# Reshaping an antibody Fv against a Lentimicrobium DUF2007 domain-containing protein

The target sequence: MKSNSENVPVRIYSGSPWHAALLKSILEDAGIPAFLKDEYIATIAPWNAAPGGYNTTDVMVAGQDFEAGRAIAETFEQNLRNDG

The starting Fv, numbered sequentially along each chain: VH: EVQLVESGGGLVQPGGSLRLSCAASGFTIRTHLIHWVRQAPGKGLEWVAVVLSVGGITNYADSVKGRFTISADTSKNTAYLQMNSLRAEDTAVYYCSRSDWKHGFAFGYWGQGTLVTVSS VL: DIQMTQSPSSLSASVGDRVTITCRASQDIGNNLAWYQQKPGKAPKLLIYSASTLQSGVPSRFSGSRSGTDFTLTISSLQPEDFATYYCQQYSYSLPWFTFGQGTKVEIK

In silico complex, binder last:
């Protein structure tokens, strides 16, 4: 029997590289390891601050952290929208 | 208590270099946005740079790109602004500030500032 | 670049007056706007974030509002301690970019 109690990576958020990095920082501050997975061309470069297209970056956590990670991501998304 | 203390300001000649420090306490800088904001004498606020150590994010105002470098040393809980090729228009009080997402990325915490004077 | 156009650049008012300061963003920034108060020789102090949310410890005579890309700071009844310069500040939703308005100096008559 494989003892692989898999922490298969699952996506909990997709957004700009900047917002993905912010969410990763929040997750790690809460003790949840997180990793960024992007479309390769979405790496940060100085000229990406100029007019042009944006790429998305995924925030990944281990599967066992999905529920906790999604709860934090949902609060983060809510705060970005600044809804009332 | 969150505190930010800037240091390293002084008088420097045009073309010179200076490194500012922002020592943080009461939180870890690793997971927070740290900014430099400057204010020339009698003028308004100008955002200069940001660093977020997690994720490797930095950005700069156009007025300082290529001359200034923001960095952080998480083991010392200190952010830095390396200023090269200084010009008279860089004369200002330099503030260090923290922002976070819970406050709409507003700059809720500020140091007292350090004065940089670029003069012949 | 996102630009913040703040008006007026200065104003004079009497204690008890209603004071209104405006900022216009050059593009849609949602509610990602803050207001700061700065007194001479001091660091700026956060008053309002997310366009309309009052920071803890800030008197309720301060309020903020949004209509599209136009943002307003209102002081409902000006007090002597409200003599200061006020700044708006935004960030880009998609990029780590932060821009201040040029400031509004409020002088007490």
């Amino acid at each position: 029997m494989k003892s692989n109690s898999e922490n298969v990576p699952v996506r909990i958020y997709s957004g700009s590289p900047w917002h993905a990095a912010l969410l990763k920082s929040i997750l790690e501050d809460a003790g949840i390891p997180a990793f960024l997975k992007d479309e390769y061309i979405a790496t940060i470069a100085p000229w990406n601050a100029a007019p042009g297209g944006y790429n998305t970056t995924d925030v990944m956590v281990a599967g066992q952290d999905f529920e906790a990670g999604r709860a934090i991501a949902e609060t983060f998304e809510q705060n970005l929208r600044n809804d009332g | 208590e969150v505190q930010l203390v800037e240091s390293g300001g002084g008088l420097v000649q045009p073309g010179g270099s200076l490194r500012l420090s922002c020592a943080a306490s009461g939180f870890t800088i690793r997971t927070h946005l740290i900014h430099w904001v400057r204010q020339a004498p009698g003028k308004g606020l100008e955002w200069v740079a940001v660093v977020l150590s997690v994720g490797g994010i930095t950005n700069y105002a156009d007025s300082v790109k290529g001359r200034f470098t923001i960095s952080a040393d998480t083991s010392k809980n200190t952010a830095y602004l390396q200023m090269n090729s200084l010009r008279a228009e860089d004369t200002a009080v330099y503030y260090c500030s923290r922002s976070d997402w819970k406050h709409g990325f507003a700059f809720g915490y500020w140091g007292q500032g350090t004065l940089v004077t670029v003069s012949s | 670049d996102i630009q913040m156009t703040q008006s007026p650049s200065s104003l004079s008012a009497s204690v008890g007056d209603r004071v209104t300061i405006t900022c216009r963003a050059s593009q849609d920034i949602g509610n990602n706007l803050a207001w700061y108060q700065q007194k001479p020789g001091k660091a700026p102090k956060l008053l309002i974030y997310s366009a309309s949310t009052l920071q803890s410890g800030v008197p309720s005579r301060f309020s903020g509002s949004r209509s599209g890309t136009d943002f307003t700071l209102t002081i409902s009844s000006l007090q002597p301690e409200d003599f200061a310069t006020y700044y708006c500040q935004q960030y880009s939703y998609s990029l780590p970019w932060f821009t201040f308005g040029q400031g509004t100096k409020v002088e007490i008559k």

Every structure and every effect on binding here comes from a computer's assessment of a modelled interface, and none is measured.

## Round 1: VH Val54His

Does predicted binding rise after VH Val54His? No, it falls. Val54, in CDR-H2, rests against Lys24 and Ser25 on a target helix, and with histidine the model cannot place the binder reliably. A bulkier, polar ring may fit poorly so close to the helix. The starting design remains the reference.

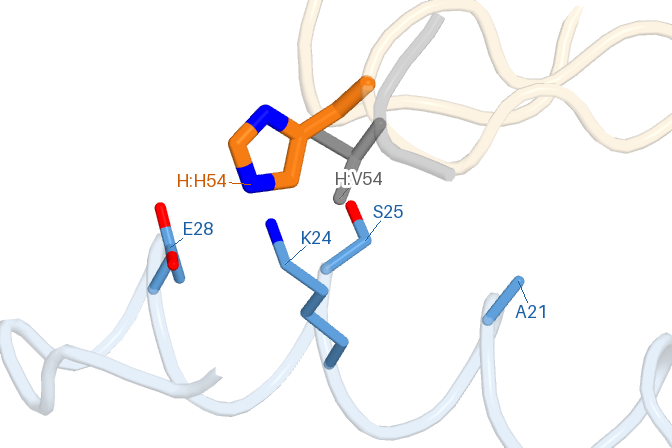
VH Val54His beside target Lys24 and Ser25, with the old side chain in gray, the new one in orange and target residues in blue. Here and below, any dashes link polar atoms that lie close in one sampled model; the text counts only contacts that most of the models share.

## Round 2: VH Phe105Gly and VL Leu95Lys

Do VH Phe105Gly and VL Leu95Lys compromise binding? Yes, predicted binding is severely compromised. In the reference, Phe105 in CDR-H3 covers target Leu22 and Leu80, while Leu95 in CDR-L3 grazes Trp18. The variant finds no dependable pose. Stripping away a hydrophobic side chain and adding a charge near tryptophan could each be costly, but this round cannot separate them. Both are dropped.

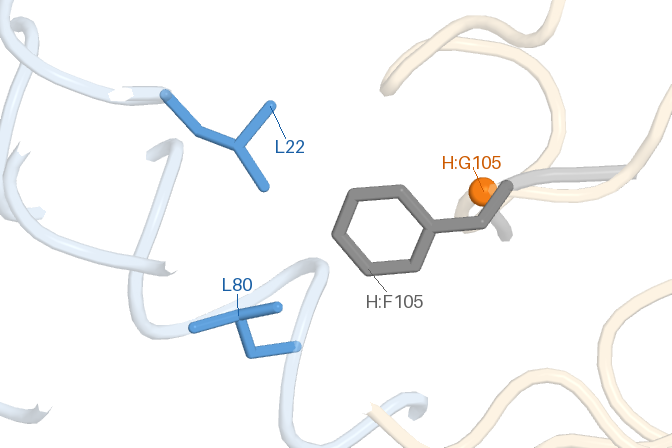
VH Phe105Gly laid onto the reference pose, with target Leu22 and Leu80.

## Round 3: VH Trp101Tyr and VL Ser50Phe

How does predicted affinity change with VH Trp101Tyr and VL Ser50Phe? It holds about steady. Trp101, in CDR-H3, reaches target Ile26, Thr75, Phe76 and Asn79, whereas tyrosine keeps only Ile26. In CDR-L2, phenylalanine gives up Ser50's hydrogen bond to target Asn82 and just brushes Asn79.

The pose shifts, bringing VH Arg30 near the like charge of target Lys24 and parting VH Thr31 from Asp29. These losses do not explain the level result, though they suggest the tryptophan's broad reach is dispensable. The reference stays.

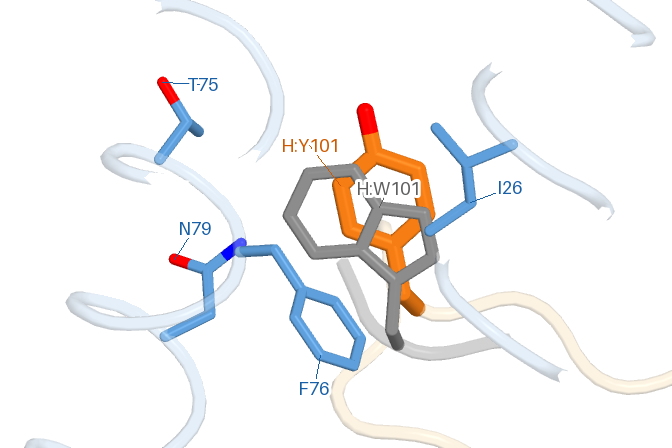
VH Trp101Tyr with target Ile26, Thr75, Phe76 and Asn79.

## Round 4: VH Trp101His and VL Asn32Arg

Would you expect VH Trp101His and VL Asn32Arg to help the binder engage the target? Yes, the prediction says they should. Like tyrosine, histidine keeps only target Ile26. In CDR-L1, Asn32's hydrogen bond to target Asn82 gives way to an arginine that lies along Asp83 and hydrogen-bonds to its backbone.

The pose shifts again, with the same crowding of VH Arg30 and Lys24 and the same loss of VH Thr31's contact with Asp29. This time, however, VH Lys102 forms a salt bridge with target Asp29. The new polar contacts may account for the gain, though neither replacement can be credited alone. Both enter the reference.

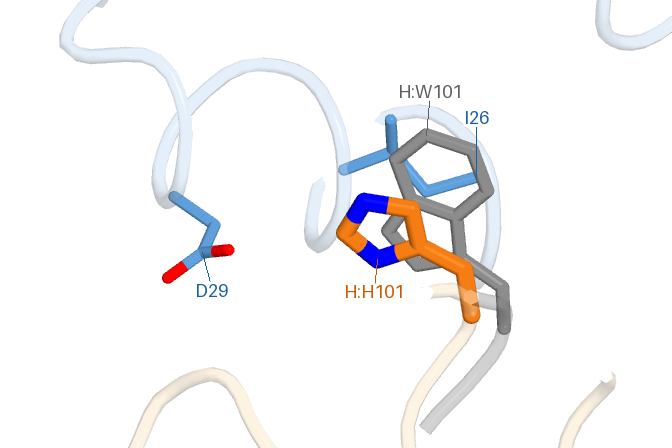
VH Trp101His with target Ile26 and Asp29, the old binder laid onto the new pose.

## Round 5: VH Leu52Arg and VL Asp28Thr

Is predicted binding better after VH Leu52Arg and VL Asp28Thr, or not? It's much worse. Leu52, in CDR-H2, nestles against target Ala21, Leu22 and Ser25, while Asp28 in CDR-L1 has no lasting contact. The variant's placement becomes uncertain. A long, charged arginine on this largely nonpolar patch is the likelier culprit, although it is not tested alone. Neither is kept.

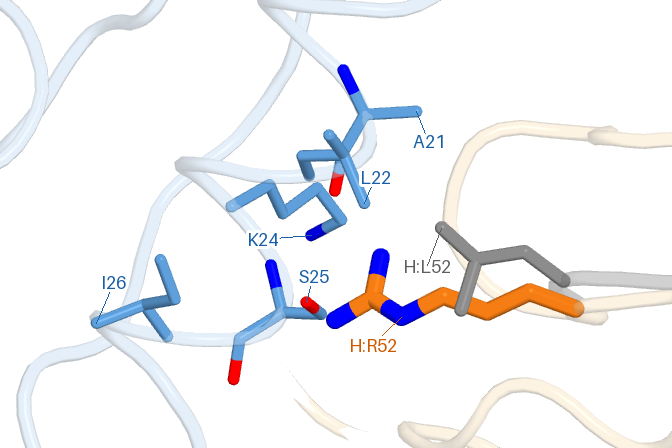
VH Leu52Arg laid onto the reference pose, with target Ala21, Leu22 and Ser25.

## Round 6: VL Ser94Met and VL Leu95Trp

Do VL Ser94Met and VL Leu95Trp help or harm binding? They harm it, according to the prediction. Before and after, position 94 only skims target Trp18 and His19, and position 95 skims Trp18. The added bulk in CDR-L3 thus buys no closer fit at either site. VL Tyr93 gains a contact with target Asn79, and the contacts leave the decline unexplained. The reference is unchanged.

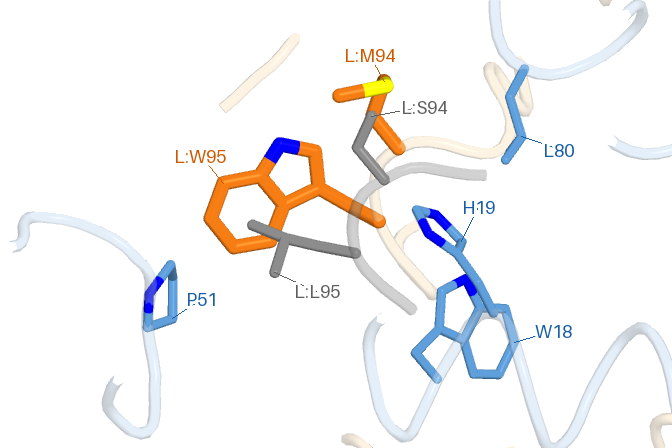
VL Ser94Met and Leu95Trp with target Trp18 and His19.

## Round 7: VH Val54Thr

Does predicted binding rise after VH Val54Thr? No, it falls. Threonine keeps valine's contact with target Lys24 but loses Ser25, as does the neighbouring VH Leu52. The two side chains have nearly the same shape, with a hydroxyl in place of a methyl. Together with the histidine result, this suggests the site prefers a small nonpolar group. Valine stays.

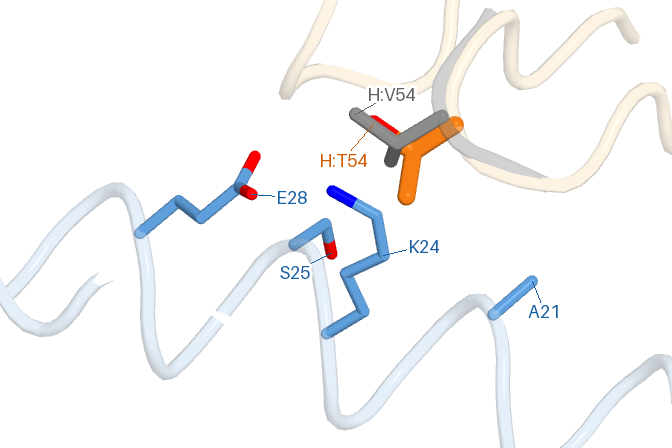
VH Val54Thr with target Ala21, Lys24, Ser25 and Glu28.

## Round 8: VL Pro96Ala

Does VL Pro96Ala compromise binding? Yes, in the model it does. Alanine still meets target Trp18, as proline does, but the contacts of CDR-L3 rearrange. The backbone hydrogen bond to target His19 passes from VL Tyr93 to Ser94, and Tyr93 picks up Leu22. Proline restricts backbone motion, so it may hold this loop in a favorable shape. It is retained.

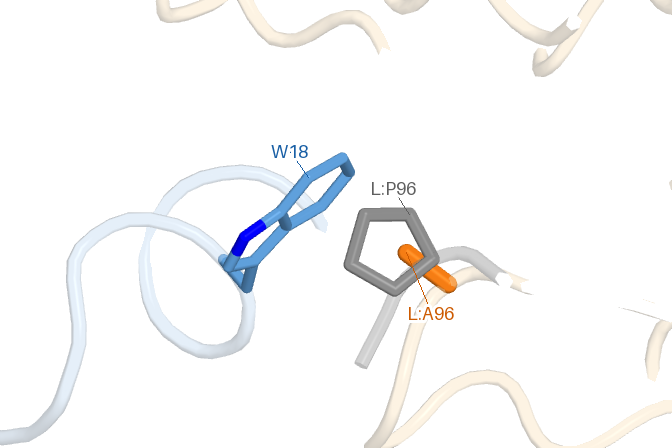
VL Pro96Ala with target Trp18.

## Round 9: VH Leu33Phe and VH Ile57Phe

What happens to predicted affinity with VH Leu33Phe and VH Ile57Phe? It falls sharply. Leu33 in CDR-H1 and Ile57 in CDR-H2 both lean on target Trp18, and Ile57 also meets Ala21. With phenylalanine at both sites, no convincing pose emerges. The rings may overcrowd the space around the tryptophan, though either one could be responsible. Both are discarded.

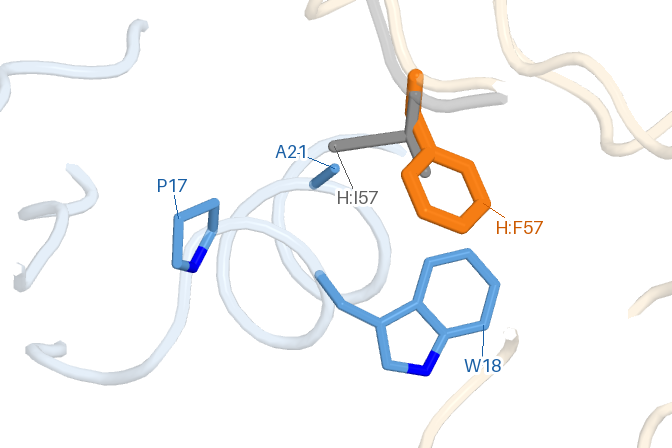
VH Ile57Phe laid onto the reference pose, with target Pro17, Trp18 and Ala21.

## Round 10: VH Thr31Val

Would you expect VH Thr31Val to help engagement? Yes, it is predicted to help. In the reference, this CDR-H1 threonine makes only glancing contact with target Ser25 and Glu28. Valine settles against Glu28 and Asp29, and elsewhere VL Asn31 gains a backbone-to-backbone hydrogen bond with target Asp83.

Even acidic residues have nonpolar carbons for a methyl group to rest on, which may explain the closer fit. As at position 54, valine fares better than threonine along this helix. It joins the reference.

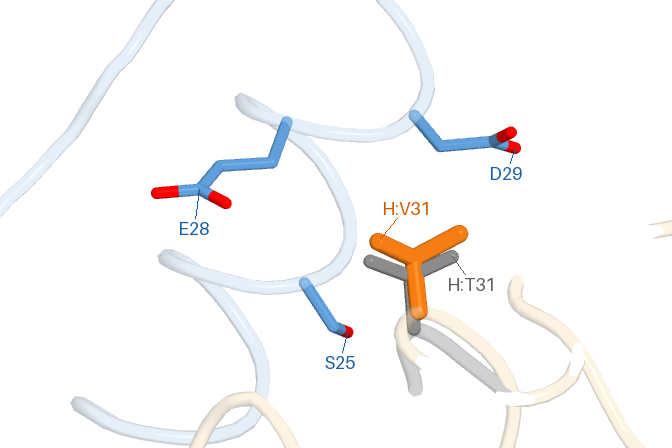
VH Thr31Val with target Ser25, Glu28 and Asp29.

## Round 11: VH Leu52Phe and VL Ser94Thr

Is predicted binding better after VH Leu52Phe and VL Ser94Thr? No, it's far worse. Leu52 now sits against target Ala21 and Ser25, and Ser94 lightly touches Trp18 and His19. The model cannot settle on a pose for the variant. Phenylalanine, like arginine, may be too large at position 52, but a cost from the threonine cannot be excluded. The reference stands.

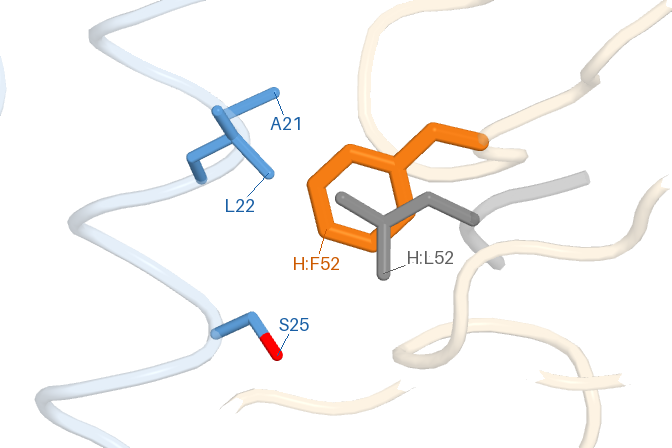
VH Leu52Phe with target Ala21, Leu22 and Ser25.

## Round 12: VH Arg30Lys and VH Leu52Ile

Do VH Arg30Lys and VH Leu52Ile help or harm? They harm predicted binding. In CDR-H1, lysine escapes Arg30's closeness to target Lys24 but loses its salt bridge with Glu28, which it hardly reaches. Isoleucine keeps Ala21 and trades Ser25 for Trp18 and Leu22.

Elsewhere, VH Val50, Ile57 and His101 gain target Trp18, Pro17 and Asp29 respectively, while VH Leu33 loses Trp18 and VL Tyr93 no longer rests against His19. Either the missing salt bridge or the repacking could be the cost. Neither replacement is carried forward.

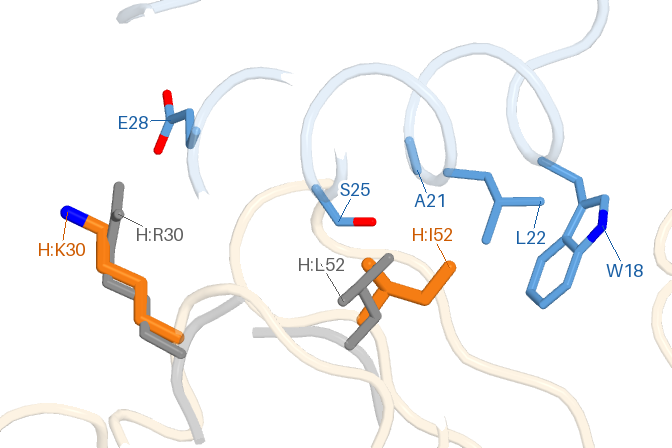
VH Arg30Lys and Leu52Ile with target Trp18, Ala21, Leu22, Ser25 and Glu28.

## Round 13: VH Val54Pro and VL Arg32Asn

Does predicted binding rise after VH Val54Pro and VL Arg32Asn? No, it drops steeply. The pair removes the valine against target Lys24 and Ser25 and the arginine against Asp83, and the modelled pose becomes unreliable. Proline is small and nonpolar but may distort CDR-H2, while the return to asparagine shortens the reach of CDR-L1. Their shares are unknown, and both are set aside.

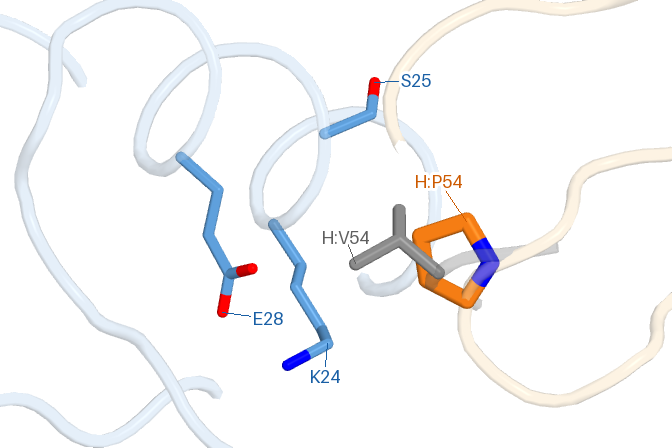
VH Val54Pro laid onto the reference pose, with target Lys24, Ser25 and Glu28.

## Round 14: VH Phe105Met

Does VH Phe105Met compromise binding? It doesn't; it strengthens predicted binding. In the reference, phenylalanine contacts only target Leu22, whereas methionine spans Trp18 and Leu22. VL Tyr91 also gains a hydrogen bond to target Asp83. A flexible hydrophobic chain can probably follow this surface better than a rigid ring, while supplying the bulk that glycine lacks. Methionine enters the reference.

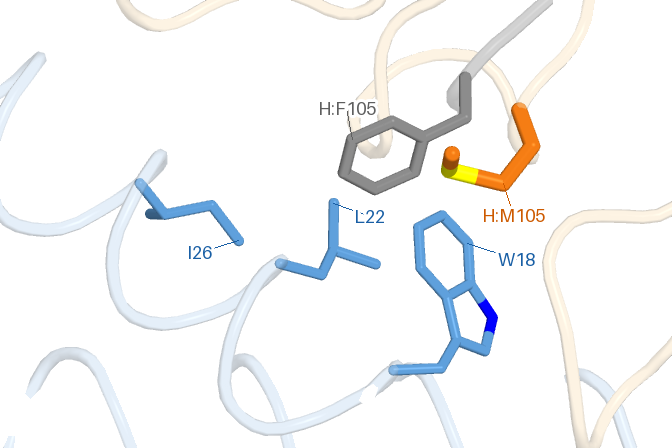
VH Phe105Met with target Trp18, Leu22 and Ile26.

## Round 15: VH Leu52Ile

How does predicted affinity respond to VH Leu52Ile alone? It falls. Isoleucine again exchanges target Ser25 for Trp18 and Leu22, and the pose shifts. VH Val50 gains Trp18 and VH Ile57 gains Pro17, but VH Leu33 moves from Trp18 to Leu22, VH Met105 loses Trp18, and VL Asn31 loses its backbone bond to Asp83.

Branching closer to the backbone seems enough to unsettle the interface, so isoleucine may also explain part of round 12's decline. Leucine stays.

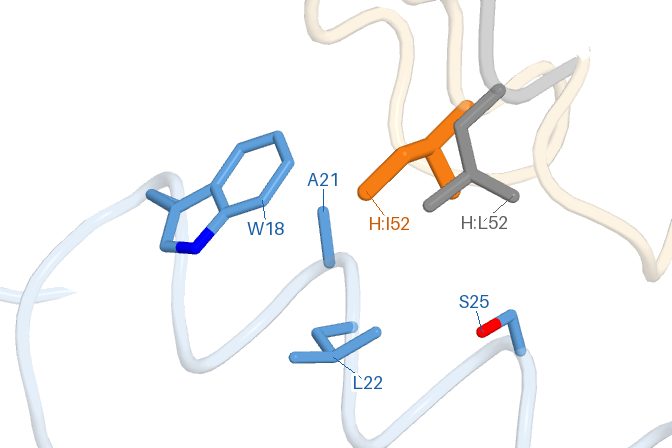
VH Leu52Ile with target Trp18, Ala21, Leu22 and Ser25.

## What this target wants from a binder

The best design comes from round 14 and carries VH Thr31Val, Trp101His and Phe105Met with VL Asn32Arg. It is predicted to bind far better than the start, with moderate confidence in the modelled interface.

Its sequence: VH: EVQLVESGGGLVQPGGSLRLSCAASGFTIRVHLIHWVRQAPGKGLEWVAVVLSVGGITNYADSVKGRFTISADTSKNTAYLQMNSLRAEDTAVYYCSRSDHKHGMAFGYWGQGTLVTVSS VL: DIQMTQSPSSLSASVGDRVTITCRASQDIGNRLAWYQQKPGKAPKLLIYSASTLQSGVPSRFSGSRSGTDFTLTISSLQPEDFATYYCQQYSYSLPWFTFGQGTKVEIK

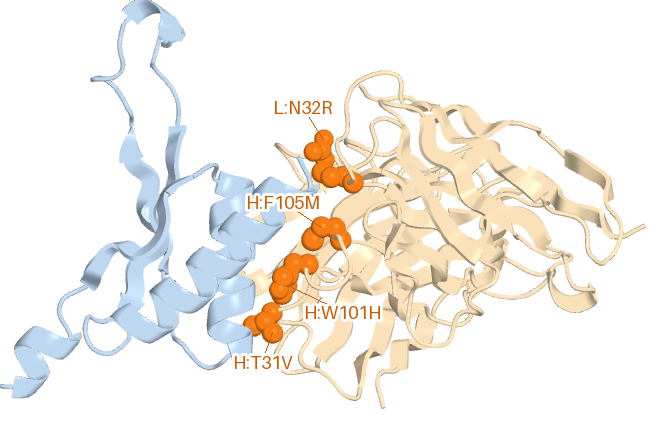
The final complex, with the target in pale blue, the binder in pale orange and side chains that differ from the start as orange spheres.

Along the target helix from Trp18 to Asp29, the predictions favor aliphatic side chains of closely matched shape. VH Leu33, Ile57 and Met105 surround Trp18 together with VL Pro96, and Met105 also covers Leu22. VH Leu52 fits Ala21 and Ser25, while valines at VH 54 and 31 follow the stretch from Lys24 to Asp29. At VH 101, a histidine ring against Leu22 and Ile26 appears sufficient.

Polar contacts complete the favored interface. VH Arg30 pairs with target Glu28, and VL Tyr93 holds His19 through a backbone hydrogen bond while touching Leu80. At the target's C-terminal end, VL Asn31, Arg32 and Tyr91 supply hydrogen bonds across Asn82, Asp83 and Gly84.

Single replacements argue against polar residues at VH 54, isoleucine at VH 52 and alanine at VL 96. With less certainty, since they come from pairs, the predictions also disfavor arginine or phenylalanine at VH 52, added bulk around target Trp18, lysine at VH 30, proline at VH 54 and glycine at VH 105.